# Minibinder mutations against a bacterial DUF5615 domain-containing protein

Target sequence: MKFLLDVLVERAIAEWLREEGYDVVEVREIDSHLPDSAILQVALQENRIIITMDKDFGELAVRQGHSHCGIIRLPDVTILARKALLQSILQNRSDALSKGALITVGRQKIRIRYR

Starting binder: QQQEEEEEIPAAEIYVKAAEEIVKAAGSEKLKNALKELEKKAKNGDPGFLDAFEELDKIAKAQ

All structures and binding effects here were computed and would need experimental confirmation.

## 1. E8Q

Compared with the starting binder, the first working design, the E8Q mutant was predicted to bind equally well. On the binder's strand, Gln8 still lay against target Arg111 but lacked the charge for Glu8's salt bridge, which therefore seemed dispensable. The working design was unchanged.

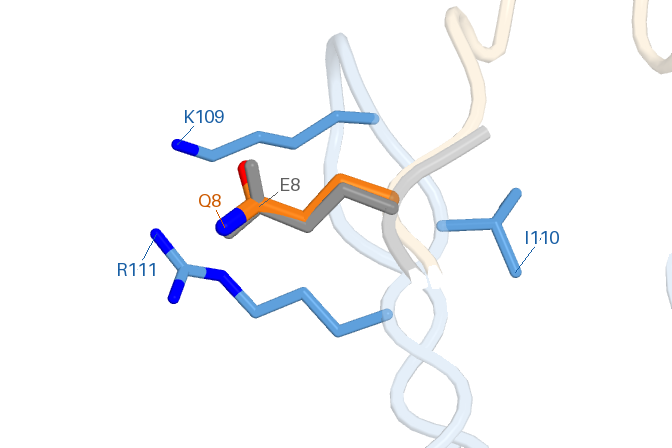
E8Q near target Lys109, Ile110 and Arg111, with the old side chain gray, the new one orange and target residues blue. These views use one predicted model apiece and draw its polar contacts as dashes; the text counts only contacts that most of the models share.

## 2. I9L and E54Q

With I9L and E54Q installed, the mutant was modelled as an equivalent binder. Leu9 kept the backbone hydrogen bond to target Ile110 but lost contact with Arg93. In the third helix, neutral Gln54 gave up the salt bridge to target Arg107. Neither mutation was kept.

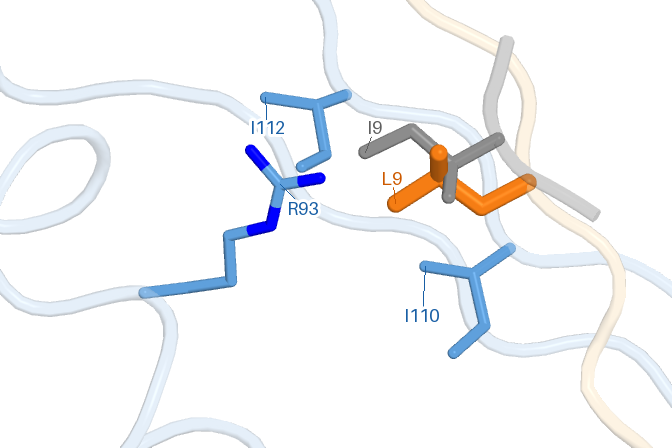
I9L near target Arg93, Ile110 and Ile112.

## 3. E5D and E6Y

For predicted binding, E5D with E6Y was inconsequential. The shorter Asp5, in the binder's opening loop, retained its backbone hydrogen bond to target Tyr114 but no longer packed there. Tyr6 rested against target Arg111 and Arg113, perhaps compensating for the lost salt bridges. Both mutations were dropped.

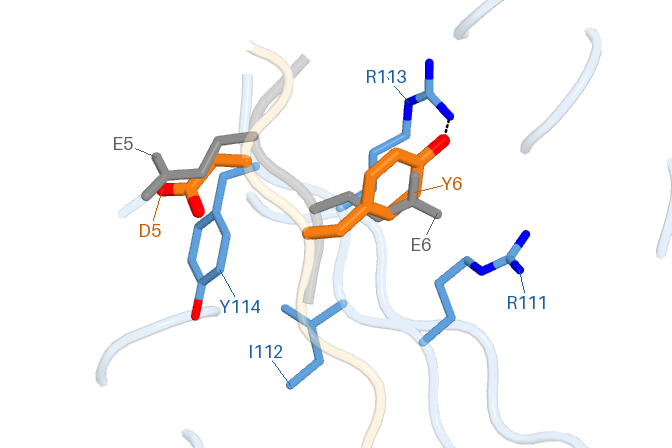
E5D and E6Y near target Arg111, Arg113 and Tyr114.

## 4. E7I and E21K

Introducing E7I and E21K left the computed affinity about the same. Ile7 could not hydrogen-bond to target Tyr114 as Glu7 had, but preserved the packing there and the backbone bond to Ile112. In the first helix, Lys21 only grazed the target, like Glu21. The pair was not retained.

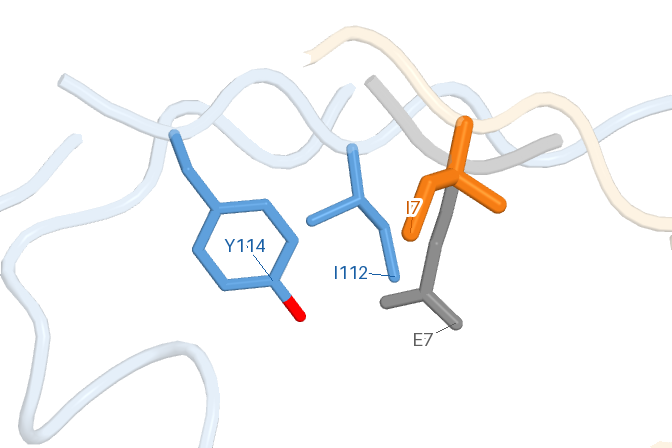
E7I near target Ile112 and Tyr114.

## 5. E6D and F49Y

E6D with F49Y was predicted to be neutral for binding. Asp6 kept the salt bridge to target Arg113 but lost Arg111. In the third helix, Tyr49 traded packing on target Gln108 for a hydrogen bond to the Arg107 backbone. Neither was carried forward.

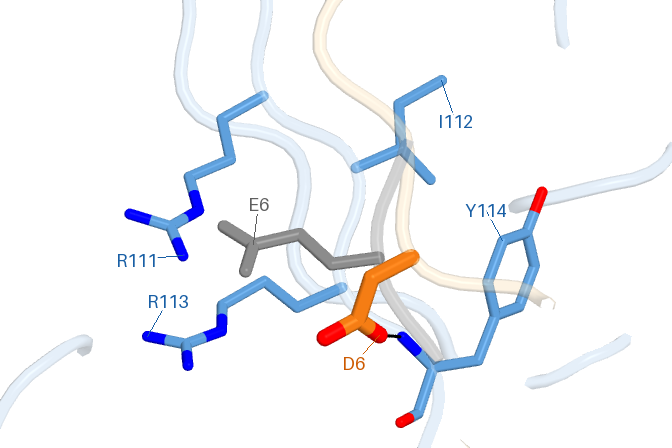
E6D near target Arg111, Arg113 and Tyr114.

## 6. I14A

Prediction placed I14A level with the working design. In the first helix, Ile14 had leaned on target Ser88 and Ile110, whereas Ala14 touched Leu85. Bulk appeared unnecessary here, but the mutant was set aside.

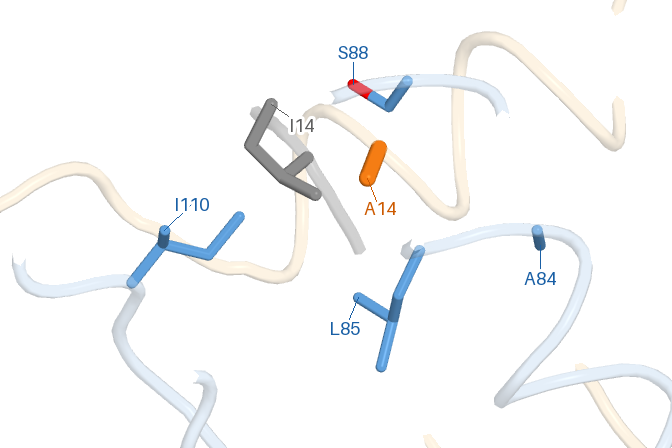
I14A near target Leu85, Ser88 and Ile110.

## 7. L50I and F53L

The mutant combining L50I and F53L was predicted to bind worse than the working design. In the third helix, Leu50 had contacted target Arg107 and Phe53 had covered Ala81. The mutant could not be placed reliably, so losing the aromatic ring was only one possible cause. Both mutations were discarded.

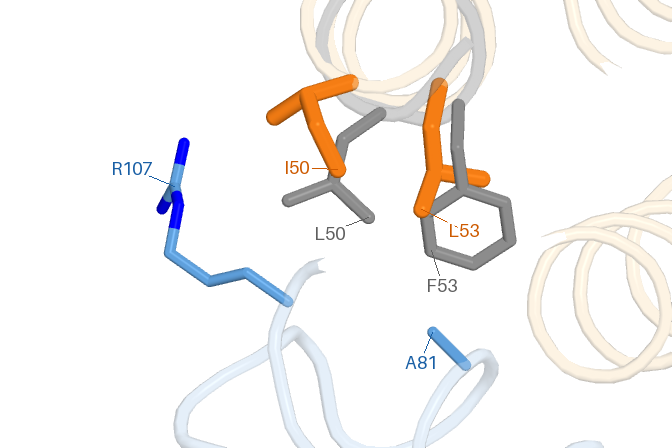
L50I and F53L, overlaid on the earlier pose, near target Ala81 and Arg107.

## 8. E6F and D57N

With E6F and D57N installed, the modelled binder was comparable to the working design. Phe6 replaced salt bridges with packing against target Arg111 and Arg113. In the third helix, Asn57 lost Asp57's hydrogen bonds to target Thr78 and merely brushed it. Neither mutation was kept.

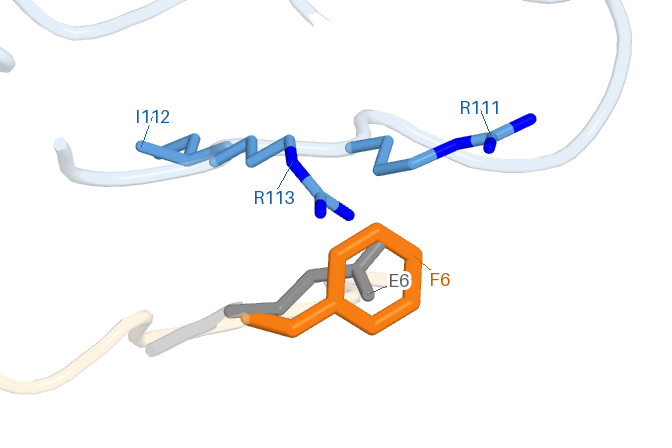
E6F near target Arg111, Ile112 and Arg113.

## 9. E6D

For predicted binding, E6D alone made little difference. The shorter acid still formed salt bridges with target Arg111 and Arg113, although binder Glu5 lost its backbone bond to Tyr114. The working design stayed as it was.

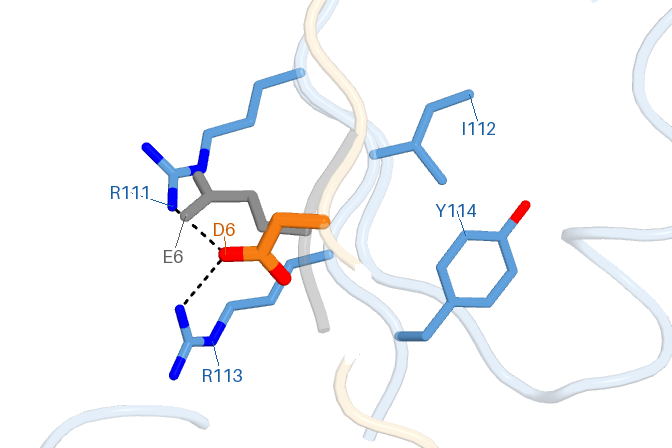
E6D near target Arg111, Arg113 and Tyr114.

## 10. P10E and A60L

Introducing P10E and A60L increased the predicted affinity. In the third helix, Leu60 reached target Leu80, which Ala60 had not. On the strand, Pro10 had skimmed target Gln108 and Lys109, and Glu10 found no stable partner. The new hydrophobic contact was a plausible explanation, but neighboring contacts also shifted and neither mutation was tested alone. Both entered the working design.

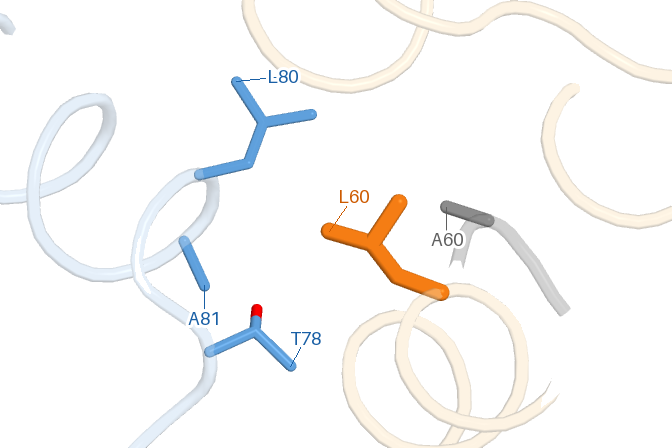
A60L near target Thr78, Leu80 and Ala81.

## 11. Y15T and L50F

Y15T with L50F was computed to be strongly unfavorable for binding. From the first helix, Tyr15 had packed against target Leu85 and the Arg107–Ile110 stretch while hydrogen-bonding to the backbone there. Leu50 had touched target Gln108. Threonine probably lacked tyrosine's reach, and Phe50 may have crowded the loop, but no reliable pose emerged to check either idea. The pair was rejected.

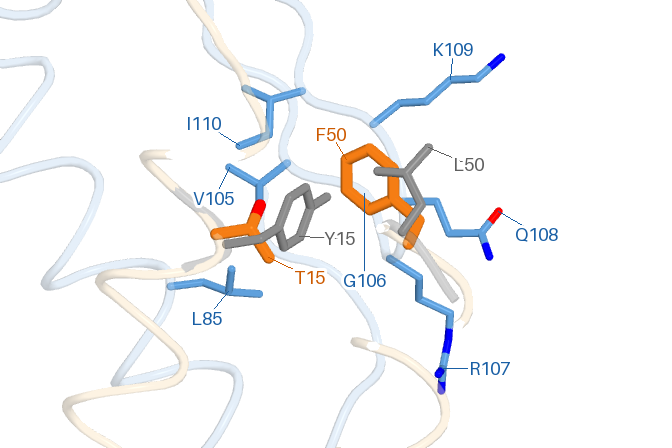
Y15T and L50F, overlaid on the earlier pose, near target Leu85 and Val105 through Ile110.

## 12. L50A

Prediction placed L50A above the working design. Ala50 touched target Arg107, whereas Leu50 had touched Gln108. Binder Glu10 gained a salt bridge to target Lys109, and Ala11 regained a backbone bond to Gln108, although Tyr15 lost some contacts. A small side chain may have let this target loop settle better. L50A was carried forward.

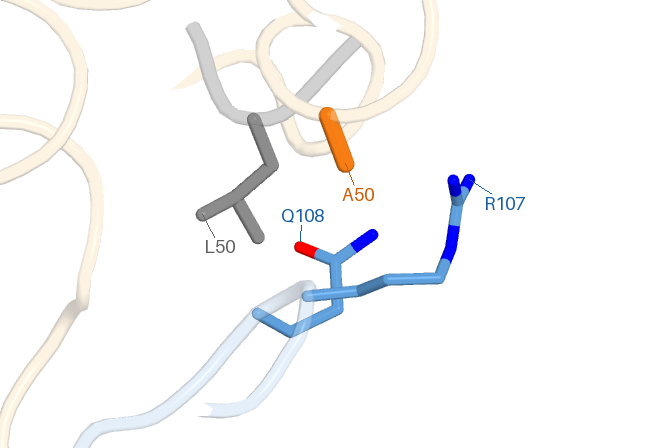
L50A near target Arg107 and Gln108.

## 13. I14E

The I14E mutant was predicted to match the working design. Glu14 kept the packing on target Ser88 and Ile110, lost Ile89 and the hydrogen bond to Ser88, and formed a salt bridge with Arg93. As with alanine, the position seemed tolerant. I14E was not kept.

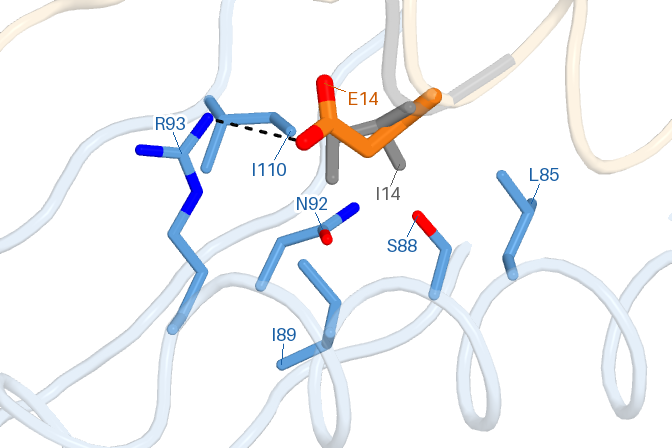
I14E near target Ser88, Ile89, Arg93 and Ile110.

## 14. I22V

With I22V installed, the mutant was modelled as an equivalent binder. The smaller Val22 in the first helix lost target Ala84 but still covered Leu80 and Ala81, which apparently sufficed. Ile22 remained in the working design.

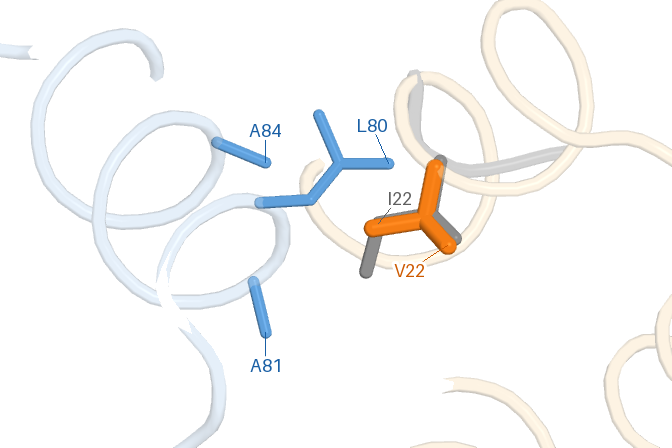
I22V near target Leu80, Ala81 and Ala84.

## 15. E5D and F53A

For predicted binding, E5D with F53A was very harmful. Glu5 had bonded to target Tyr114 through its backbone, and Phe53 had packed on Ala81. The mutant had no dependable pose. Since E5D had been tolerated in an earlier pair, removing the Phe53 ring was the likelier cause. Both were discarded.

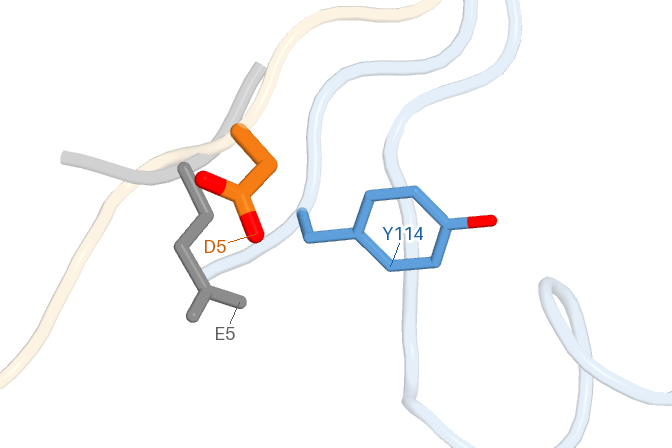
E5D near target Tyr114.

## 16. P47A

Introducing P47A decreased the computed affinity. In the third helix, the Pro47 backbone had hydrogen-bonded to target Gln108, whereas Ala47 made no lasting contact. Binder Glu6 also lost target Arg111, and Ile9 lost its packing on Ile110. Proline's rigidity may have held the backbone in position, and Pro47 was retained.

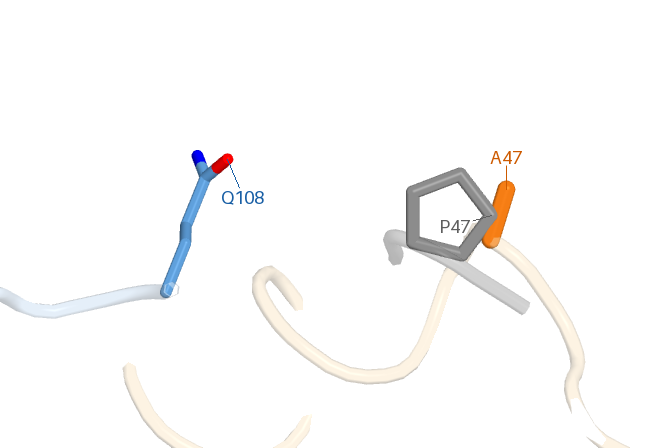
P47A near target Gln108.

## 17. I14A and F49W

I14A with F49W was predicted to be favorable for binding. Ala14 gave up Ile14's close contacts with target Ser88, Ile89 and Ile110. Trp49 packed on target Gln108 as Phe49 had, and binder Ala50 now joined it. I14A alone had been neutral in the starting binder, which hinted at a benefit from the larger ring, but F49W was never isolated. Both were carried forward.

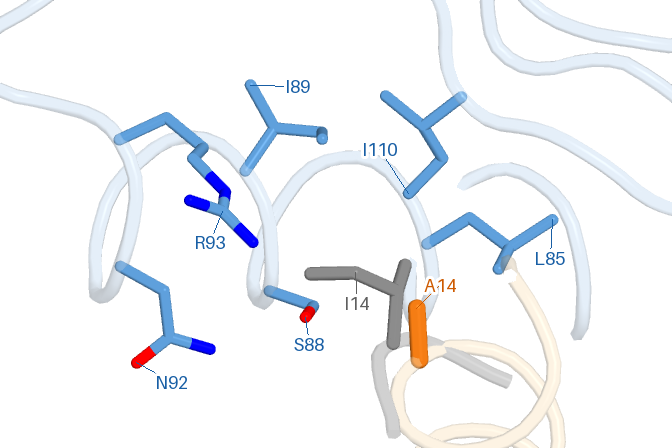
I14A near target Leu85, Ser88, Ile89 and Ile110.

## 18. E4Q and A25V

Prediction placed E4Q with A25V above the working design. In the opening loop, Glu4 had lacked a stable partner, and Gln4 only brushed target Val62, Arg113 and Tyr114. In the first helix, Val25 packed against target Leu80, which Ala25 had just grazed. Better hydrophobic coverage was a plausible, though unisolated, explanation. Both mutations were kept.

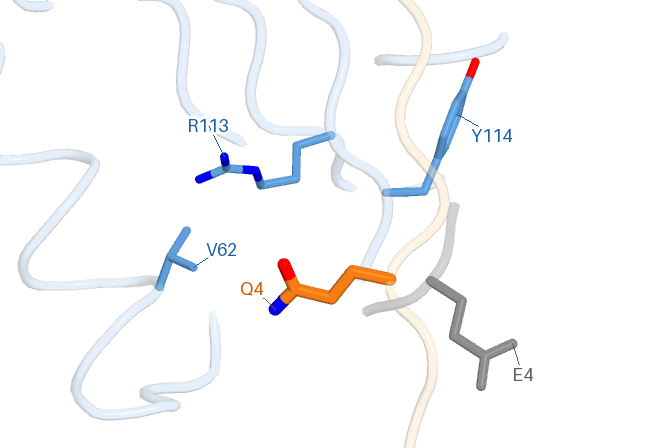
E4Q near target Val62, Arg113 and Tyr114.

## What the target wants

The best design carried E4Q, P10E, I14A, A25V, F49W, L50A and A60L. It was predicted to bind far better than the starting binder, with a confidently modelled interface.

Final binder: QQQQEEEEIEAAEAYVKAAEEIVKVAGSEKLKNALKELEKKAKNGDPGWADAFEELDKILKAQ

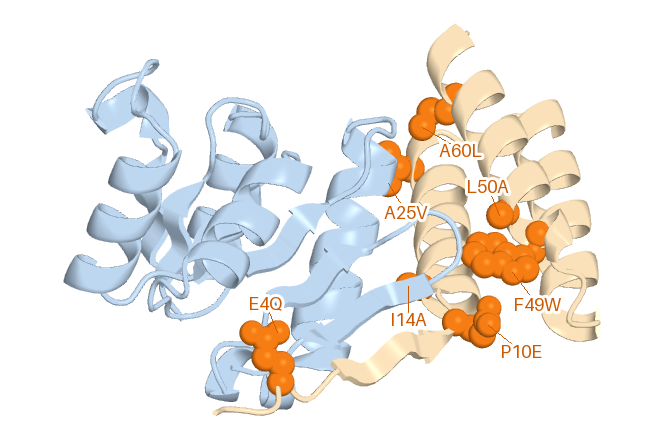
The final complex, with the target pale blue, the binder pale orange and side chains differing from the start as orange spheres.

The predictions favored a binder strand paired with target Ile110 through Tyr114 by the backbones of residues 5, 7 and 9. Acidic side chains there complemented target Lys109, Arg111 and Arg113, but individual salt bridges were expendable. Binder position 14 was also tolerant.

Against the target helix carrying Leu80 through Leu85, the predictions favored nonpolar coverage: Ala18, isoleucine or valine at 22, and Val25 and Leu60 on target Leu80. Around the target's Gly106–Gln108 loop, they favored Tyr15, a rigid Pro47, an aromatic ring at 49 and a small residue at 50.

The changes to avoid were replacing Pro47 with alanine and, on evidence from paired mutations only, shrinking Tyr15 or Phe53 or putting a bulky residue at 50.